User: The target is a bacteriocin transporter from Bacillales, or possibly one domain of it: MKNKIFGAILYLSLALGLSTAAYASTEYAEGGTWSHGVGSKYVWSYYYHGHKGHGATAIGKYRSFSGYTRAGVKAKASATKNNWWVNRAYYNIY

The starting binder is a nanobody: QVQLAETGGGLVQPGGARTLSCAASESNIRYFAMGWYRQAPGKPRELVAEILSSGRAYYGDSLKGRFTISRDNAANTVNLQMNNLAPEDTALYYCNAFLESKRTYYDYWGQGTQVTVSS

The predicted pose of the binder on its target:
């Protein structure tokens, strides 16, 4: 039971783009490709959608926004990571 | 979805204290990250404080120690206690909320409340 609870918490955190540990993930999300992770210094969020305007957001010590990004262009956001609490990655479609 | 209304602004003497309150409506703030931002004329908007749904708080680098953010989910409010105010704290203070559990980013802003520290 303890290992299942830990594993579920970790999985949900990565699926939501929340982490204090280093990771990188790429997945399909709402018709686009969402790549996000935490490195040695930065949290990042990259989102590509071929057909819709979109954006990416990374939250570490501050919020970083790609801004509106047209279809066919990769939206990129990164921020200095938070060493004491979770870092967050998000995408959005317009 | 969530509407935010700030109160508690006004004129304050240097060294004084003030509590700002952000009342939320249309949605409960239980699952939202809540925050305070400020913007002085001619300057970019900056983070003052953020409080996660868990209750963990973060502060802007220059504000730690003088300001305390707290949340009351039962009252659907977030408060900012500001102590030892100085003229450089003069700004329009905004409440902000976003839903932590979503993978998509969408945030909400109040209209702001002015804090003026007279010198």
């Amino acid at each position: 039971m303890k290992n299942k609870i830990f594993g579920a918490i970790l999985y949900l955190s990565l699926a939501l783009g929340l982490s204090t540990a280093a990771y990188a993930s790429t997945e399909y999300a709402e018709g686009g490709t969402w790549s996000h992770g935490v490195g040695s210094k930065y949290v990042w969020s990259y989102y590509y959608h071929g057909h819709k305007g979109h954006g990416a957001t990374a939250i570490g010590k501050y919020r970083s926004f790609s801004g509106y990004t047209r279809a066919g262009v990769k939206a990129k956001a990164s921020a200095t990571k938070n060493n004491w609490w979770v870092n967050r990655a998000y995408y959005n479609i317009y | 979805q969530v509407q935010l209304a700030e109160t508690g602004g006004g004129l304050v003497q240097p060294g004084g204290a003030r509590t700002l309150s952000c009342a939320a409506s249309e949605s409960n703030i239980r699952y939202f990250a809540m925050g305070w931002y400020r913007q002085a004329p001619g300057k970019p908007r900056e983070l003052v404080a953020e409080i996660l749904s868990s209750g963990r708080a973060y502060y802007g680098d220059s504000l730690k120690g003088r300001f305390t953010i707290s949340r009351d989910n039962a009252a659907n409010t977030v408060n900012l206690q500001m102590n030892n105010l100085a003229p450089e704290d003069t700004a329009l203070y905004y409440c902000n909320a976003f839903l932590e559990s979503k993978r998509t980013y969408y945030d909400y802003w109040g209209q702001g409340t002015q804090v003026t520290v007279s010198s």

Where does it sit?

Reply: Mostly on the target's strands. With each chain numbered sequentially, not by an antibody scheme, CDR3 pairs with the backbone of target Y91 and covers a patch formed by target T57, I59, F65 and Y90. CDR2 gathers around target W85, and salt bridges reach target E27, R63 and R88. All structures and outcomes here are computed predictions, unverified by measurement.

User: Binder T104, in CDR3, rests against target Y91. Does T104→S leave the target more firmly bound in the model?

Reply: No, less firmly, by the prediction, so the starting design remains the parent, the one each variant is built on. No reliable pose emerges. Serine lacks threonine's methyl group and favors strands less, which may matter in this sequence context.

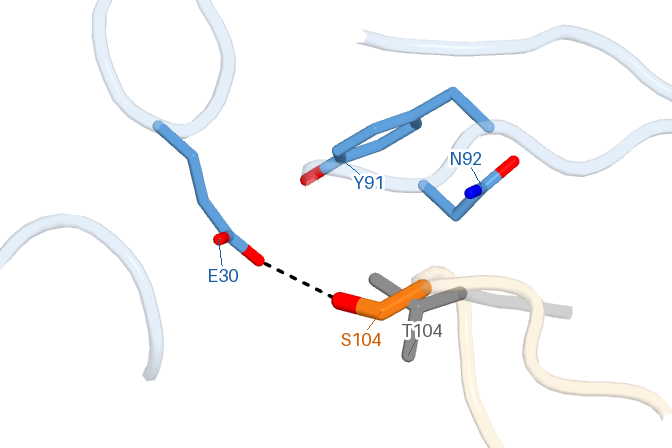
T104→S, with the old side chain in gray, the new one in orange, and target E30, Y91 and N92 in blue. Each close-up shows one of several predicted models, with close polar atoms joined by dashes; the description keeps to bonds found in a majority of the models.

User: In CDR3, S101 grazes target L16, R103 meets target E27, W34 and Y91, and Y105 covers the patch. Does S101→T + R103→T + Y105→D improve predicted affinity?

Reply: No, predicted affinity drops, and the parent stays. The binder's placement is uncertain. Removing the charge opposite target E27 and putting a carboxylate on a largely nonpolar patch are plausible costs, but neither is isolated.

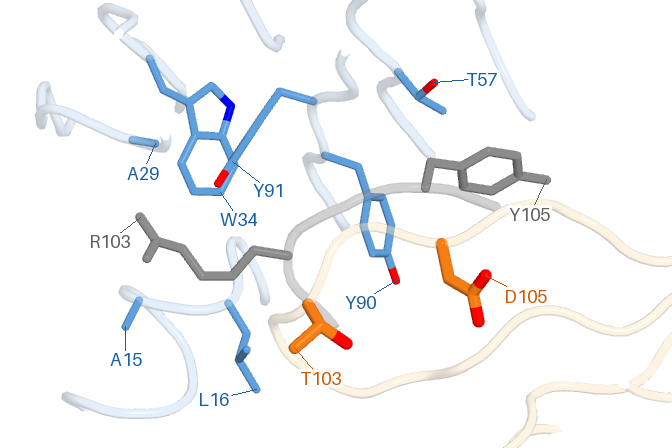
Y105→D and R103→T overlaid on the parent's pose, near target W34, T57, Y90 and Y91.

User: Y58, in CDR2, lies against target W85 and hydrogen-bonds to it. Would Y58→F strengthen the modelled grip?

Reply: No, modelled binding stays roughly where it is, and the parent keeps Y58. Phenylalanine preserves the packing without the hydrogen bond, suggesting that the hydroxyl adds little.

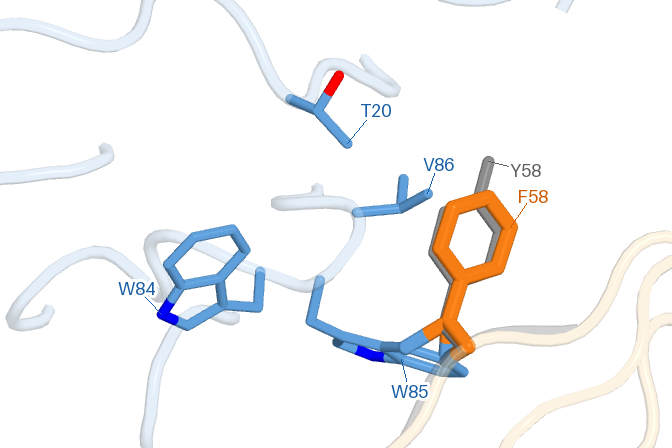
Y58→F beside target W84, W85 and V86, with the parent overlaid on the variant's pose.

User: N96, in CDR3, hydrogen-bonds to target R63. How does the N96→E variant stack up against the parent?

Reply: Ahead of it on predicted binding, so it becomes the parent. E96 forms a salt bridge with target R63, and that charge pairing probably explains the gain. Elsewhere, binder E50 gains a hydrogen bond to target W85, while binder F98 loses its packing against target Y90.

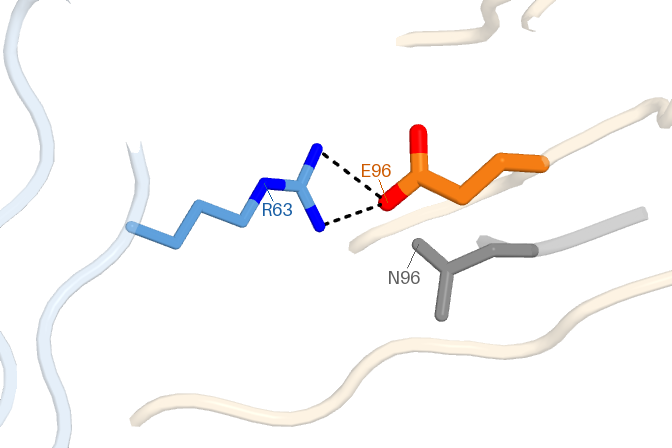
N96→E beside target R63.

User: F98, in CDR3, now leans on target R88. True or false: F98→I changes predicted binding very little.

Reply: False; predicted binding improves, and I98 is carried forward. It only brushes target R63 and Y90, and binder Y58 loses a hydrogen bond to target N82, so the contacts do not explain the gain.

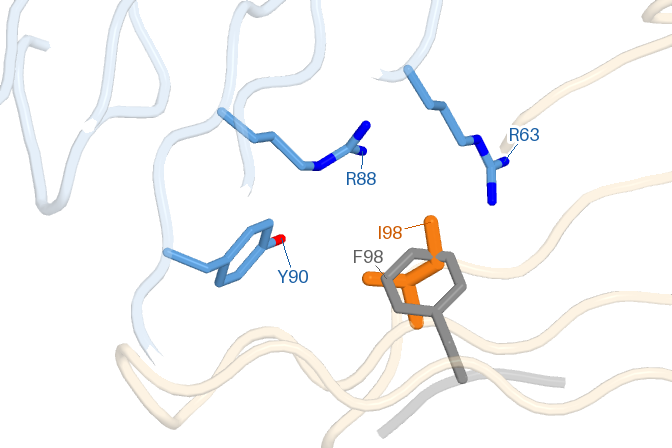
F98→I among target R63, R88 and Y90.

User: L52, in CDR2, touches target W85. Is the target expected to be held more firmly with L52→Y?

Reply: No, far less firmly in the prediction, so L52 stays. The model finds no convincing arrangement. Tyrosine may be too bulky for the space leucine occupies beside the tryptophan.

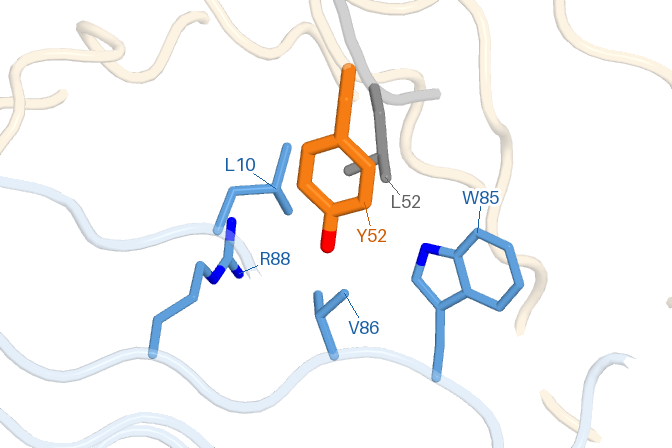
L52→Y near target W85, V86 and R88.

User: R56 in CDR2 lies along target W85. In CDR3, R103 and D107 form salt bridges with target E27 and R63, respectively. Does R56→F + R103→W + D107→Y improve computed affinity?

Reply: No, computed affinity drops sharply, and the parent is unchanged. There is no dependable pose to inspect. Aromatic rings cannot supply either salt bridge, a likely cost, though no single substitution can be blamed.

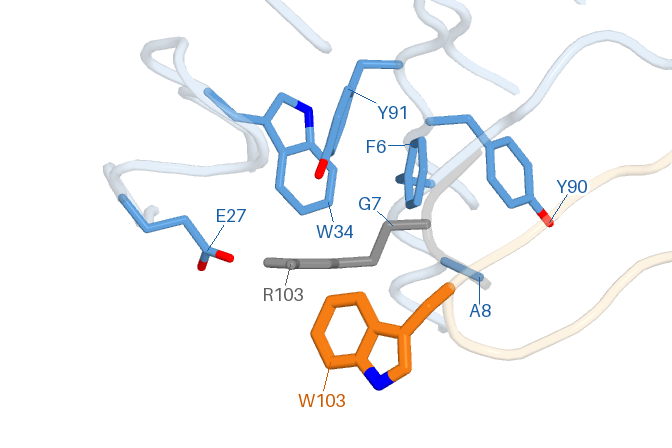
R103→W near target E27, W34, Y90 and Y91.

User: E50, in CDR2, touches and hydrogen-bonds to target W85, and pairs with the charge of target R88. Would E50→D strengthen the modelled grip?

Reply: No, it greatly weakens the modelled grip, so E50 is retained. The variant cannot be placed reliably. Aspartate has the same charge but is one carbon shorter, so reaching both partners probably requires glutamate's length.

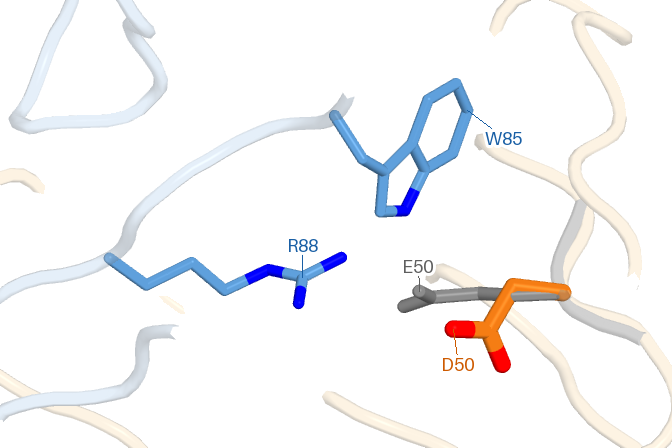
E50→D overlaid on the parent's pose, with target W85 and R88.

User: Binder R56 contacts target W85, binder R103 meets target E27, W34 and Y91, and binder T104 now rests on target N92. How does R56→K + R103→Y + T104→I compare with the parent?

Reply: Far behind it in predicted binding, so the parent stands. The pose shifts. K56 still touches target W85, and Y103 keeps the contacts with target W34 and Y91 but loses the salt bridge. I104 only skims target Y90, Y91 and N92. The missing charge pair may contribute, although the three effects cannot be separated.

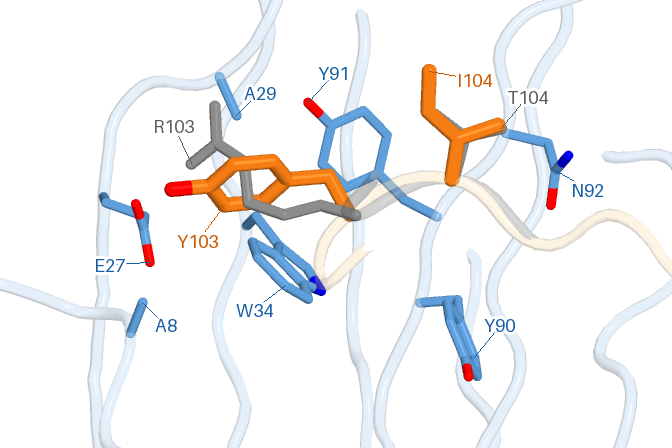
R103→Y and T104→I with target E27, W34, Y91 and N92.

User: Y58, in CDR2, still lies against target W85. True or false: Y58→R makes little difference to predicted binding.

Reply: False; predicted binding improves, and this variant becomes the parent. R58 keeps the contact with target W85, as suits a cation beside an aromatic ring. Binder R56 gains a hydrogen bond to the backbone of target W84, and binder E100 a salt bridge with target R88, so the benefit may be partly indirect.

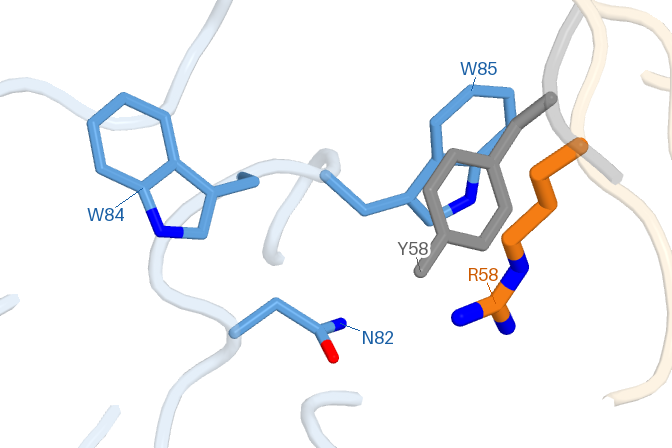
Y58→R beside target N82, W84 and W85.

User: I98, in CDR3, makes only glancing contact with target R63 and Y90. Does I98→L leave the target more firmly bound in the model?

Reply: No, it is predicted to be bound far less firmly, and I98 stays. No trustworthy pose results. Isoleucine's branching near the backbone may help shape CDR3, but phenylalanine lacks that branch and still gives a defined interface, so the size of the loss is unexplained.

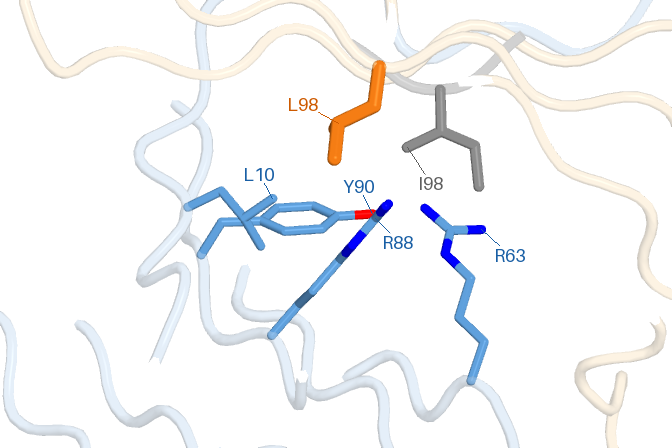
I98→L among target R63, R88 and Y90.

User: A57 in CDR2 grazes target W85. In CDR3, L99 makes a backbone hydrogen bond to target Y90, and E100 pairs with target R88. Does A57→K + L99→I + E100→D improve expected affinity?

Reply: No, expected affinity falls steeply, and none of these is kept. The binding geometry is unresolved. A shorter acid might miss target R88, but either other substitution could also be responsible.

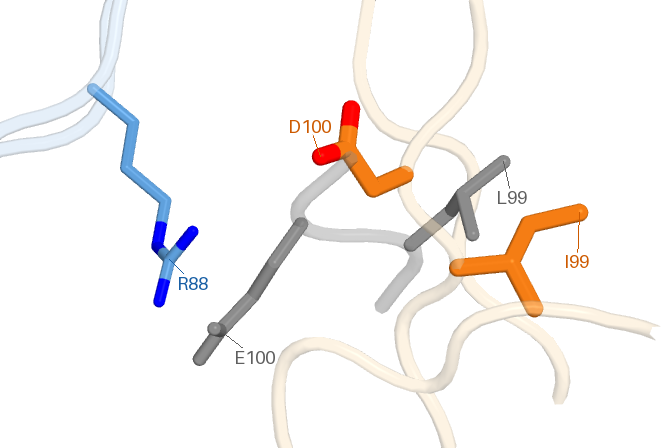
E100→D and L99→I overlaid on the parent's pose, beside target R88.

User: E96, in CDR3, forms a salt bridge with target R63. Would E96→D tighten the predicted grip?

Reply: No, predicted binding is about the same, so the parent keeps E96. D96 preserves the bridge, and binder I98 settles against target R63. Charge seems to matter more than length here, unlike at binder position 50.

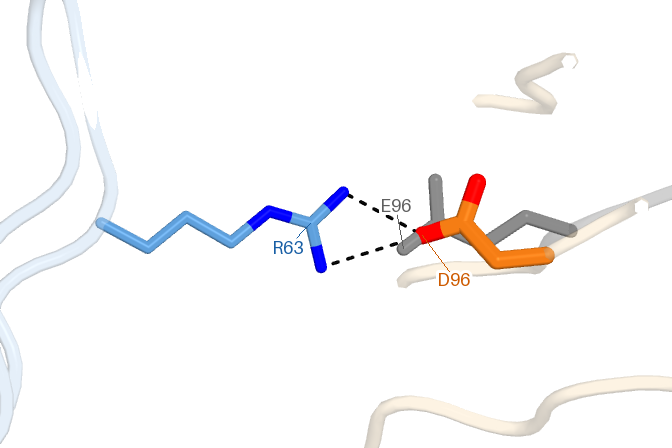
E96→D beside target R63.

User: Y105, in CDR3, covers target T57, I59, F65 and Y90, hydrogen-bonds to target R63, and makes a backbone hydrogen bond to target N92. How does Y105→N stack up against the parent?

Reply: Far behind it on computed binding, so the parent is unchanged. The binder shifts, leaving N105 in faint contact with target W34, A89, Y90 and Y91. Binder I98 picks up target R88, but binder R103 loses its salt bridge and its packing. The ring probably anchors this stretch of CDR3, which a small polar side chain cannot do.

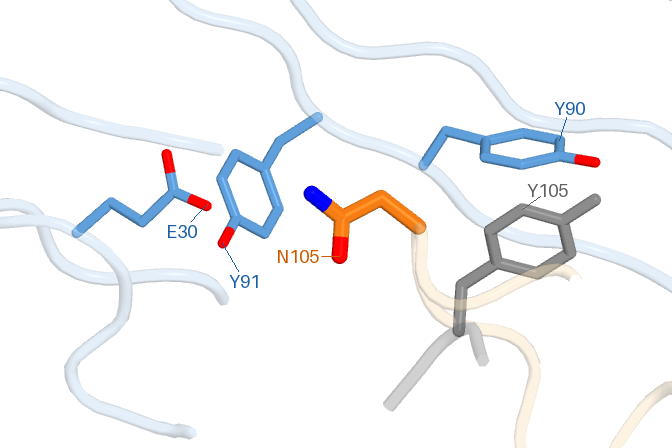
Y105→N near target E30, Y90 and Y91, with the parent overlaid on the variant's pose.

User: Binder R58 touches target W85, binder I98 brushes target R63 and Y90, and binder T104 rests on target N92. True or false: R58→Y + I98→L + T104→S changes modelled binding very little.

Reply: False; modelled binding deteriorates severely, and the parent stands. The model settles on no clear pose. I98→L causes a large loss alone and could suffice here, while R58→Y undoes an earlier gain.

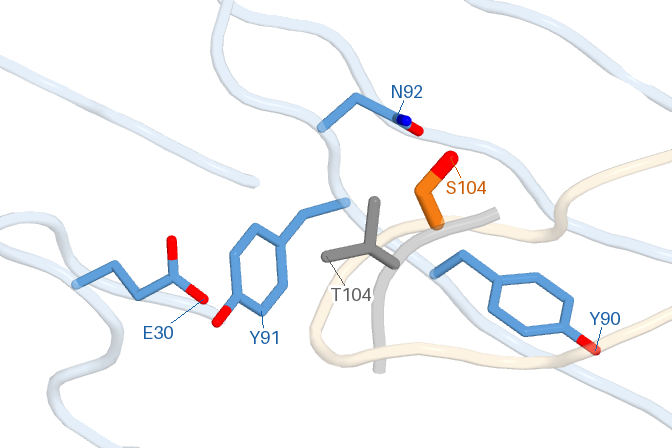
T104→S overlaid on the parent's pose, near target Y90, Y91 and N92.

User: In CDR3, R103 meets target E27, W34 and Y91, T104 touches target N92, and Y105 covers the patch while bonding to target R63. Is the target predicted to be held more firmly with R103→K + T104→S + Y105→F?

Reply: Yes, more firmly in the prediction, and all three are carried forward. K103 keeps arginine's contacts, including the salt bridge. S104 hydrogen-bonds to the backbone of target Y91. F105 covers the same patch and keeps the backbone bond to target N92, but loses the bond to target R63. Preserving the charge and ring while adding a hydrogen bond may explain the result, though no substitution earns individual credit. T104→S alone sets the starting design back, so its effect may depend on its neighbors.

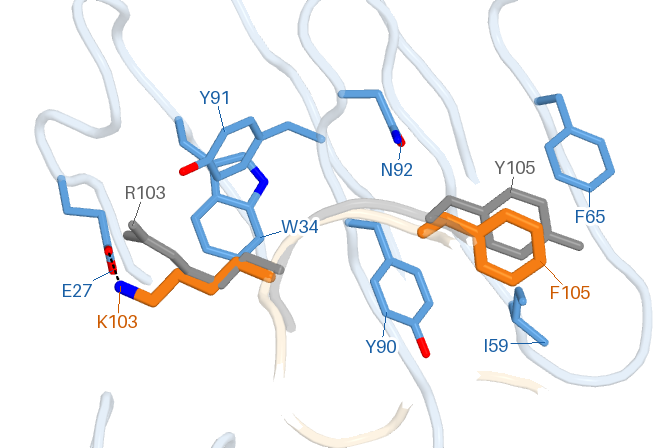
Y105→F and R103→K with target E27, W34, I59, F65, Y90 and Y91.

User: Which design is best overall?

Reply: The one carrying Y58→R + N96→E + F98→I + R103→K + T104→S + Y105→F, predicted to bind far better than the start, with a confidently modelled interface: QVQLAETGGGLVQPGGARTLSCAASESNIRYFAMGWYRQAPGKPRELVAEILSSGRARYGDSLKGRFTISRDNAANTVNLQMNNLAPEDTALYYCEAILESKKSFYDYWGQGTQVTVSS

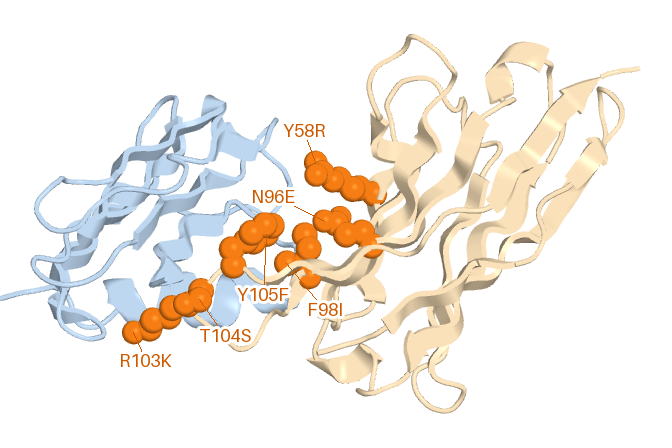
The whole final complex, with the target in pale blue, the binder in pale orange, and side chains that differ from the start as orange spheres.

User: What does this target want from a binder?

Reply: The predictions favor an aromatic ring at binder position 105, over target T57, I59, F65 and Y90, with no need for a hydroxyl. Nearby, they favor a long positive side chain at binder position 103, facing target E27 while its backbone pairs with target Y91, although that evidence comes only from combined substitutions.

The target's arginines call for acids. Glutamate or aspartate at binder position 96 joins binder D107 at target R63, while binder E50 and E100 meet target R88. Around target W85, the favored CDR2 has L52, R56 and R58. Isoleucine is the best residue tried at binder position 98, despite its sparse contacts.

The predictions argue against a small polar residue at binder position 105, a shorter acid at 50, tyrosine at 52, leucine at 98, and combinations that trade salt bridges for aromatic bulk.